# Designing a minibinder for a carbohydrate-binding module

A tryptophan sits on one of the target's strands, offering both a broad aromatic ring to lean against and a backbone to pair with. The target is a carbohydrate-binding module family 20 domain-containing protein from Kitasatospora cineracea, and the binder is a 64-residue miniprotein. All structures here are computed, and gains and losses reflect predictions about the interface, not measured affinities.

Target sequence: MSSAPRRGDTAAAGTISPIDERWNVSDGAPAAAAFHATATTAYGQNPYLAGNLAELGGWDPAKAVPLTTGSGSYPVWSAGLQLPAGTPIAYEYLLKNPDGTVIWESGDNRTATTPPTGTFTADDTWR

Starting binder: LITYKKYFDEYGNLMVYFYDEDGEEIAVWIPKADKLSEKEIEEKIEKAKELVENPFREAKEARQ

In silico complex, binder last:
């Protein structure tokens, strides 16, 4: 039962590795994060960003971060948010359909570590 | 040929995992599926299957 593959499974993705290196002792200011995802969408589909952190909705599609685009930017969809600095994250993109169903992108979760200072940027293509 | 497995979560939503013949996996989440009839669930799964066909085709082309 619990062995099913889980984009919505937060337990393993939420494991925090202790970091005791000097750069981790910054004043705790959050990192600015910019996510860019290239995705073509059908009429009525909207892409969102989901991930293991509370700021990323804790893998709950209802709490996923909306991505936006404009006529000059499509098919690139973007979101900006604040994330904890120096923090390992796991995330994936999803498409919400007009009837409320959600399609997750294929493949393993994307992973990264936010910087201790400065801006985190992801430039991804829907898989 | 696309197959699938489905699982309810603790909040009554349904996760449907579709697989192509090469084992590629695409997950679809259906909110509040515990409030739907069996017929409604089957209809949403069939629509979801149609929606994942292009993503599976694109994934196969990327492997080739």
């Amino acid at each position: 039962m619990s062995s099913a593959p889980r984009r919505g499974d937060t337990a393993a993705a939420g494991t925090i590795s202790p970091i005791d290196e000097r750069w981790n002792v910054s004043d705790g200011a959050p990192a600015a994060a910019a996510f860019h995802a290239t995705a073509t969408t059908a009429y009525g589909q909207n892409p969102y960003l989901a991930g293991n952190l509370a700021e990323l909705g804790g893998w709950d599609p209802a709490k996923a971060v909306p991505l936006t685009t404009g006529s000059g930017s499509y098919p690139v969809w973007s979101a900006g948010l604040q994330l904890p600095a120096g923090t390992p994250i796991a995330y994936e993109y999803l498409l919400k359909n007009p009837d409320g169903t959600v399609i997750w992108e294929s493949g393993d979760n994307r992973t990264a570590t936010t910087p201790p200072t400065g801006t985190f940027t992801a430039d991804d293509t829907w898989r | 040929l696309i197959t699938y497995k489905k699982y309810f979560d603790e909040y009554g939503n349904l996760m449907v995992y579709f697989y192509d013949e090469d084992g590629e996996e695409i997950a679809v989440w259906i909110p509040k599926a515990d409030k739907l009839s069996e017929k409604e669930i089957e209809e949403k799964i069939e629509k979801a299957k149609e929606l994942v066909e292009n993503p599976f085709r694109e994934a196969k082309e990327a492997r080739q």

That tryptophan is the target's W104. The binder's third strand runs alongside it, with A27 and W29 making backbone hydrogen bonds to target W104 and V102. Binder M15 also touches W104, while V28 and L51 meet target I103, I30 meets T101, and P31 meets G100. On the binder's helix, K44 forms a salt bridge with target D99.

Each step applies one or more mutations to the baseline, the best design so far. Mutated positions always belong to the binder.

## Step 1: Positions 24 and 47

E to Y at position 24, together with K to T at position 47, gives a predicted gain. On the third strand, E24 only grazes target S106 and G107, whereas the tyrosine rests against S106 and hydrogen-bonds to it in a shifted pose. Helix position 47 brushes target D99 before and after. The tyrosine is the more visible explanation, but neither mutation is tested alone. Both enter the baseline.

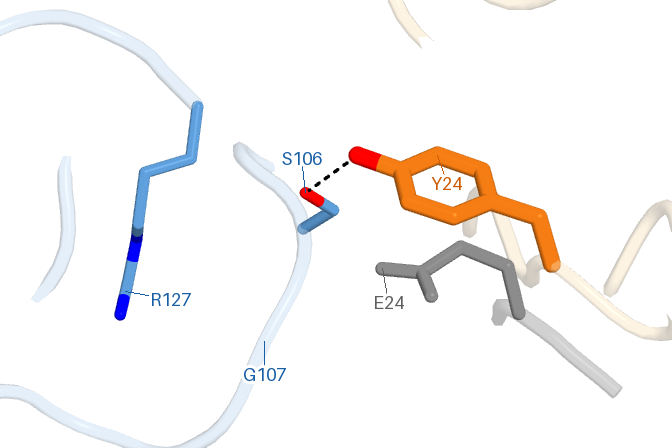
E to Y at position 24 near target S106, G107 and R127, with the old side chain gray, the new one orange and target residues blue. These views use one predicted model apiece and draw its polar contacts as dashes; some don't hold up in repeat predictions, and the text doesn't count them.

## Step 2: Position 58

E to R at position 58 brings a predicted loss. Neither side chain holds a steady contact with the target from this helix position. The charge reverses and the pose shifts, but the contacts offer no explanation.

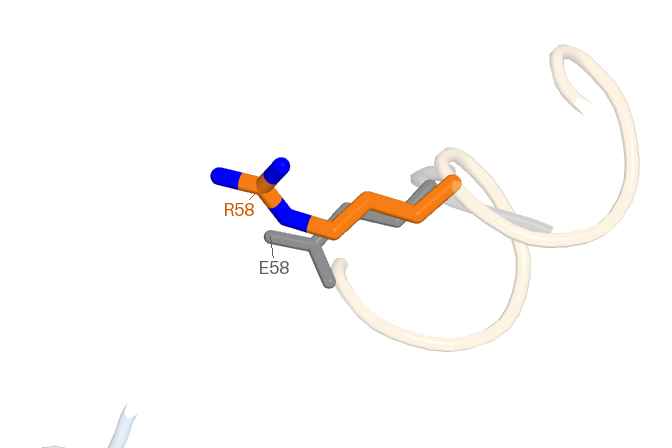
E to R at position 58, with no target residue close enough to draw.

## Step 3: Position 15

With M to K at position 15, the predicted loss is large. The methionine reaches from the second strand to target W104, and with lysine the binder has no reliable placement. A charged tip may be a poor substitute for a nonpolar one beside the ring.

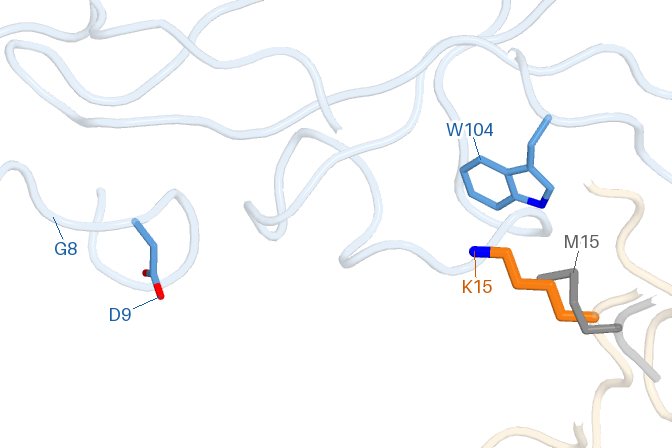
M to K at position 15, with target G8, D9 and W104.

## Step 4: Positions 25 and 44

Combining E to F at position 25 with K to H at position 44 produces a large predicted loss. E25, on the third strand, lightly touches target R6 and S106, and K44 supplies the salt bridge to D99. The variant cannot be docked with confidence. Histidine is shorter than lysine and mostly neutral, so it probably cannot keep that bridge, though either mutation could be responsible.

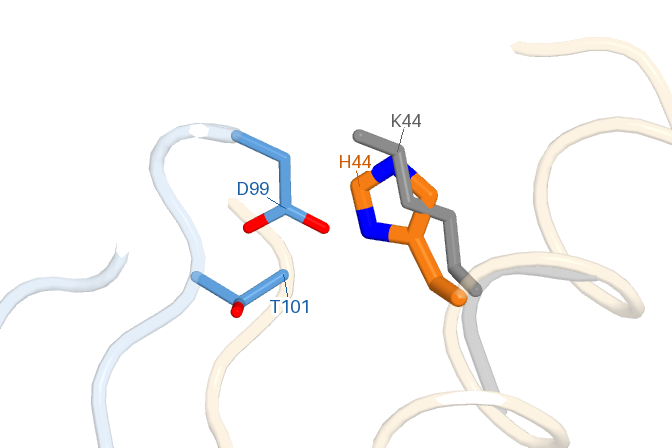
K to H at position 44 near target D99 and T101, with the variant laid onto the earlier pose.

## Step 5: Position 15

M to I at position 15 leads to a large predicted loss. No dependable pose emerges, so nothing can be said of isoleucine's contact with target W104. Taken with the lysine result, this suggests that being nonpolar is not enough: methionine's flexible, unbranched, uncharged chain may be what fits.

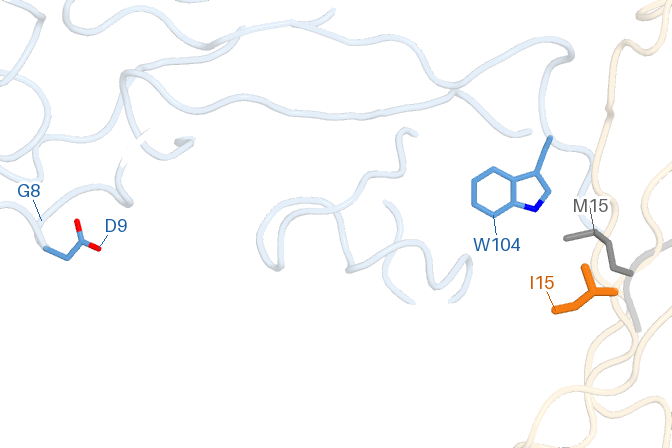
M to I at position 15, with target G8, D9 and W104.

## Step 6: Position 9

A predicted loss follows D to N at position 9. This first-strand residue has no lasting target contact in either form, yet the pose moves. Binder M15 leaves target W104, and binder W29 trades its packing against V102 for the target's D9 and W104. The effect appears to be indirect.

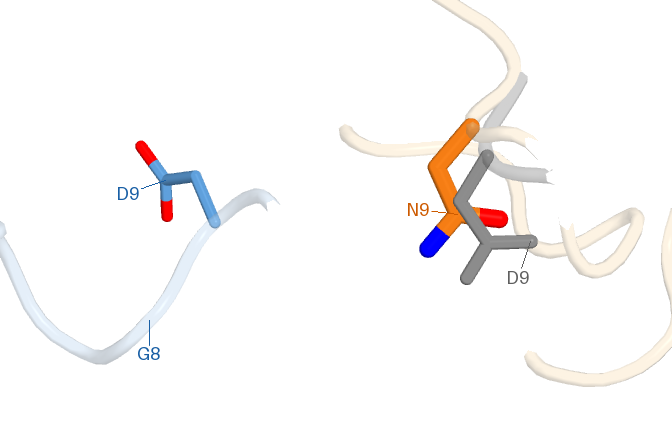
D to N at position 9, with the target's G8 and D9.

## Step 7: Position 31

P to R at position 31 registers a predicted loss. The proline sits in the loop after the third strand, against target G100. In a different pose, the arginine engages the target's N-terminal stretch, with a salt bridge to D9, hydrogen bonds to G14, T15 and S17, and packing against P5, A11 and T15. A longer list of contacts need not mean a better interface.

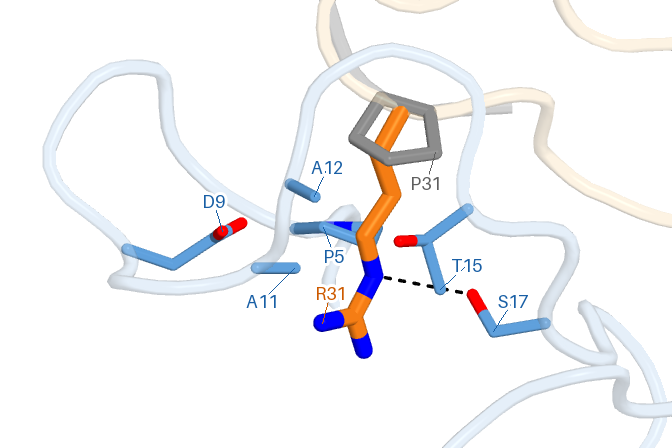
P to R at position 31 among target P5, D9, A11, T15 and S17, with the old binder laid onto the new pose.

## Step 8: Position 30

I to V at position 30 leaves the prediction essentially level. Both branched side chains lie against target T101 from the third strand, so isoleucine's extra carbon seems dispensable. The pose shifts and binder E25 picks up a backbone hydrogen bond to target S106, but the baseline keeps isoleucine.

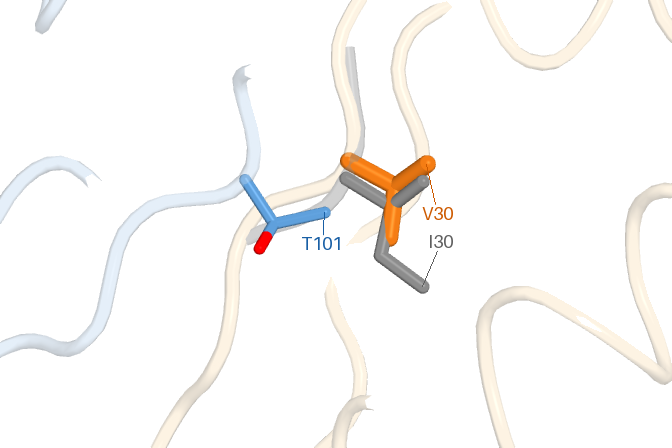
I to V at position 30, beside target T101.

## Step 9: Positions 27 and 51

Pairing A to K at position 27 with L to T at position 51 yields a predicted loss. The lysine keeps alanine's backbone bond and packing with target W104 and adds a salt bridge to E92. On the helix, leucine rests against target N97 in this baseline, while threonine only skims Q45, N97 and I103. As the pose shifts, binder V28 loses I103 and K44 loses its bridge to D99. Looser packing may outweigh the new charge pair, though the mutations cannot be separated.

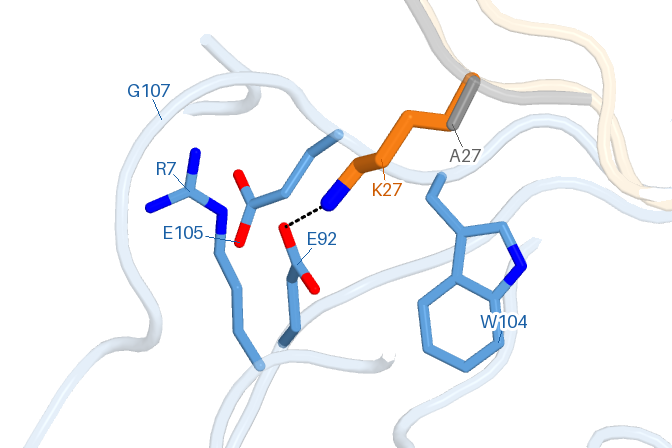
A to K at position 27, with target R7, E92, W104, E105 and G107.

## Step 10: Position 29

W to Q at position 29 causes a large predicted loss. From the third strand, the tryptophan covers target P61 and V102 and bonds to the V102 backbone. With glutamine, no credible pose is found. Glutamine could in principle make the same backbone bond, so the missing aromatic surface is the likelier cause.

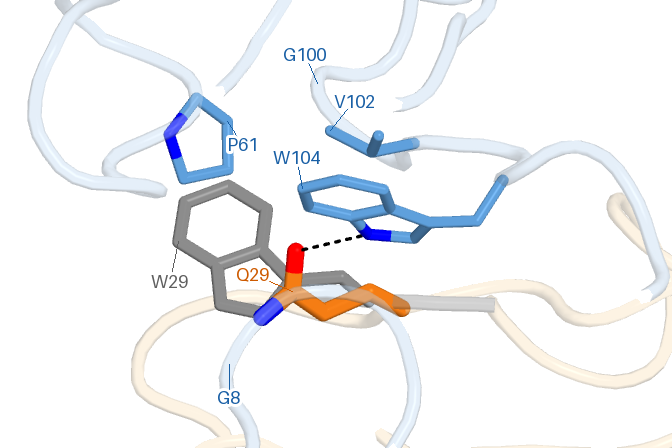
W to Q at position 29, with target P61, G100, V102 and W104.

## Step 11: Position 55

M is tried in the helix, as P to M at position 55, and gives a predicted gain. Proline makes no steady target contact, while methionine reaches both I103 and W126. It plausibly covers a nonpolar patch, and removing proline may also suit the helix. The gain comes even though the pose shifts, taking binder Y24 off target S106 and V28 off I103. M55 joins the baseline.

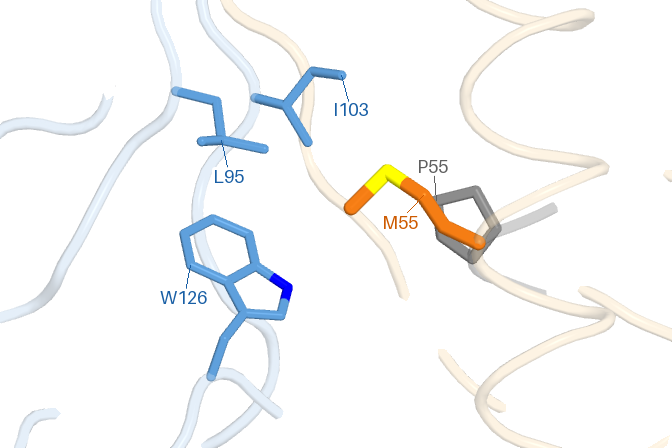
P to M at position 55, with target L95, I103 and W126.

## Step 12: Position 51

For L to S at position 51, the result is a predicted loss. Leucine now sits against target I103, which the small, polar serine hardly reaches. Binder V28 regains I103, but M15 loses target W104 and M55 loses W126. As with threonine earlier, the helix seems to miss leucine's nonpolar bulk.

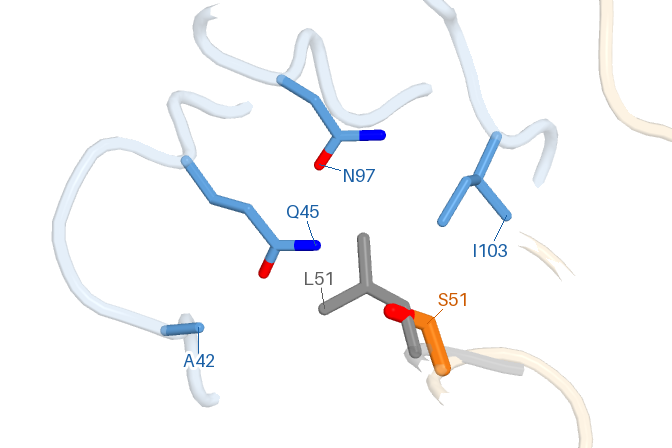
L to S at position 51, with target A42, Q45, N97 and I103.

## Step 13: Positions 25 and 31

E to Y at position 25 plus P to T at position 31 amounts to a large predicted loss. In the baseline, E25 brushes target R7 and S106, and P31 lies against G100. The variant has no trustworthy pose. It gives up both an acid near an arginine and a rigid loop residue, and either could matter.

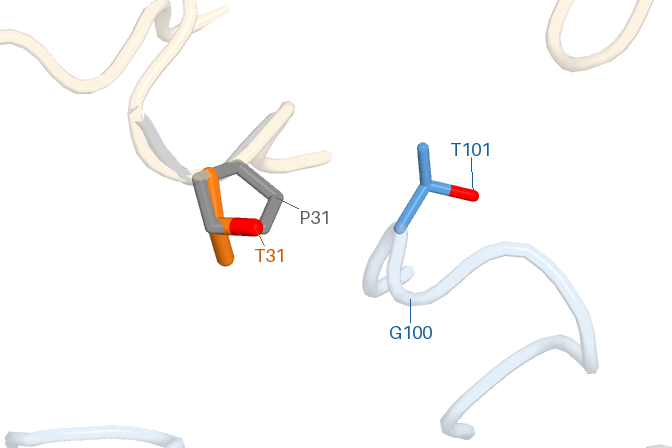
P to T at position 31 near target G100 and T101, with the variant laid onto the earlier pose.

## Step 14: Position 17

Y to E at position 17 incurs a large predicted loss. The second-strand tyrosine makes only glancing contact with target R6, and glutamate makes no steady contact at all. Binder M15 and A27 both stop packing against target W104, which suggests that the tyrosine helps position its neighbors.

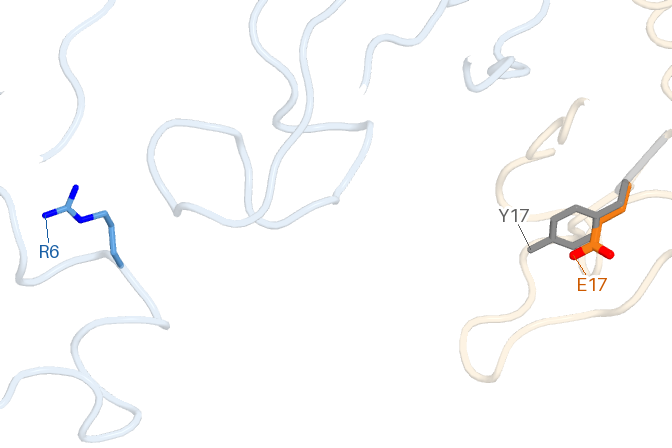
Y to E at position 17, near target R6.

## Step 15: Positions 25 and 55

Together, E to F at position 25 and M to I at position 55 give a large predicted loss. E25 lies near target R7 and S106, M55 spans I103 and W126, and without them the placement becomes uncertain. Isoleucine may lack methionine's reach. Every aromatic tried at position 25 accompanies a large loss, but always alongside another mutation.

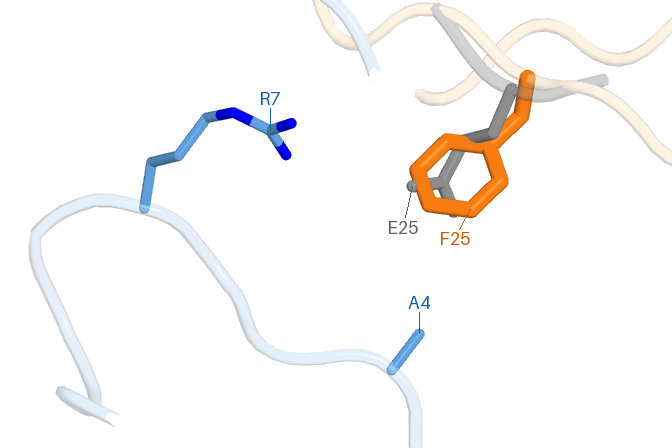
E to F at position 25 near target A4 and R7, with the variant laid onto the earlier pose.

## Step 16: Position 17

Y to F at position 17 comes out as a predicted loss. Removing the hydroxyl ends the faint contact with target R6, which hardly explains the result. Since glutamate costs more, both the ring and its hydroxyl probably contribute.

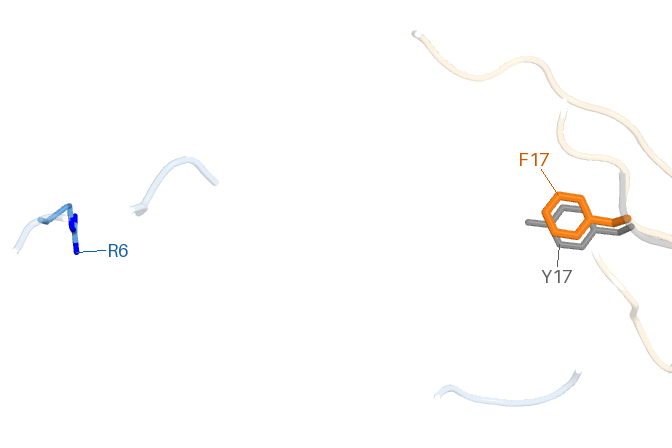
Y to F at position 17, near target R6.

## Step 17: Positions 27 and 31

A to G at position 27 with P to L at position 31 results in a large predicted loss. The alanine and proline meet target W104 and G100, and the variant finds no convincing pose. Glycine removes the side chain and can loosen a strand, while leucine frees the loop's backbone. Their shares of the loss are unknown.

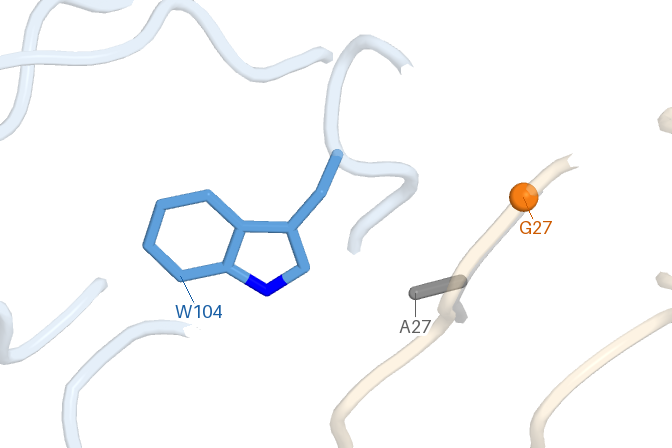
A to G at position 27 beside target W104, with the variant laid onto the earlier pose.

## Step 18: Position 31

P to K at position 31 shows a large predicted loss. With the proline beside target G100 gone, the binder cannot be placed reliably. Every replacement here, alone or paired, fares worse, perhaps because proline's ring shapes the exit from the strand.

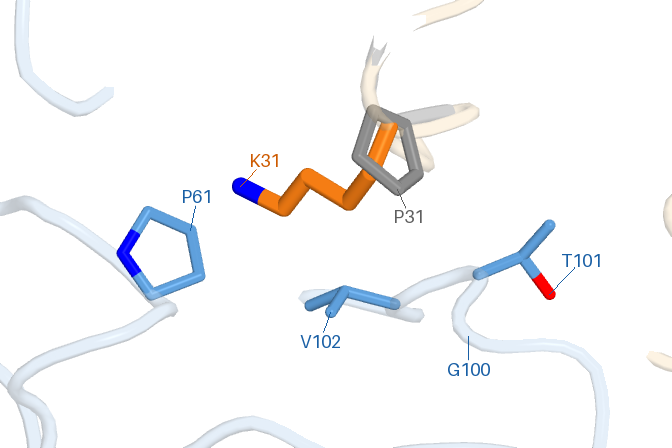
P to K at position 31 near target P61, G100, T101 and V102, with the variant laid onto the earlier pose.

## Step 19: Position 27

A to E at position 27 delivers a predicted gain. Glutamate retains the backbone bond and packing with target W104 and adds a salt bridge to R7, the likely source of the benefit. Binder E25 gains a backbone hydrogen bond to target S106, V28 returns to I103, and W29 moves its packing from V102 to W104. Binder M15 and P31 lose their contacts with W104 and G100. E27 enters the baseline.

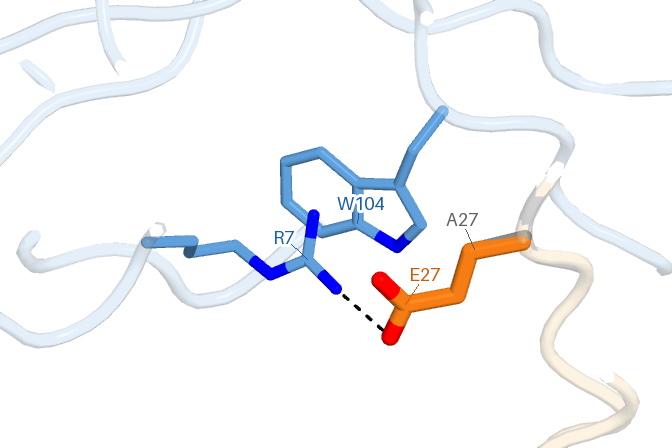
A to E at position 27, with target R7 and W104.

## What this target wants

The best design is the one from step 19, a large predicted gain over the start with a confidently modelled interface. It carries Y24, E27, T47 and M55.

Final binder: LITYKKYFDEYGNLMVYFYDEDGYEIEVWIPKADKLSEKEIEEKIETAKELVENMFREAKEARQ

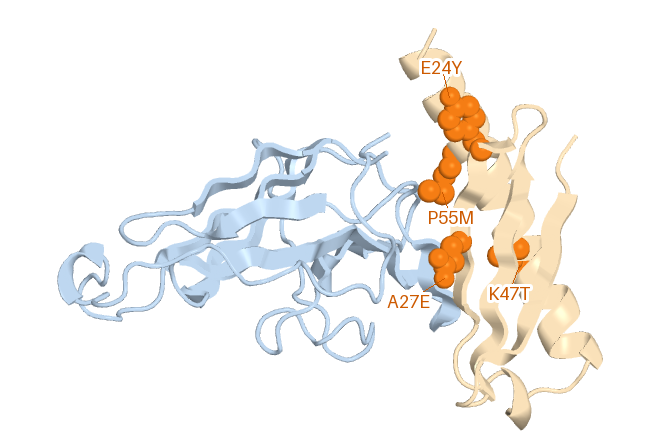
The final complex, with the target pale blue, the binder pale orange and the side chains that differ from the start as orange spheres.

The predictions favor a binder strand paired with the target's backbone at V102, W104 and S106. Along it, they favor an acid at position 27 to meet target R7, a tryptophan at 29 against P61 and W104, and branched nonpolar residues at 28 and 30 for I103 and T101. Isoleucine and valine do about equally well at 30.

On the helix, the predictions favor nonpolar side chains with enough reach: leucine at 51 for target I103 and methionine at 55 for I103 and W126. Binder K44 ends up hydrogen-bonded to the backbone of target D99 and resting against T101.

They disfavor small polar residues at 51, glutamine at 29 and, less certainly, aromatics at 25. Binder M15, Y17 and P31 also look worth keeping. None holds a steady contact in the final model, yet every replacement tried on an earlier baseline brings a predicted loss.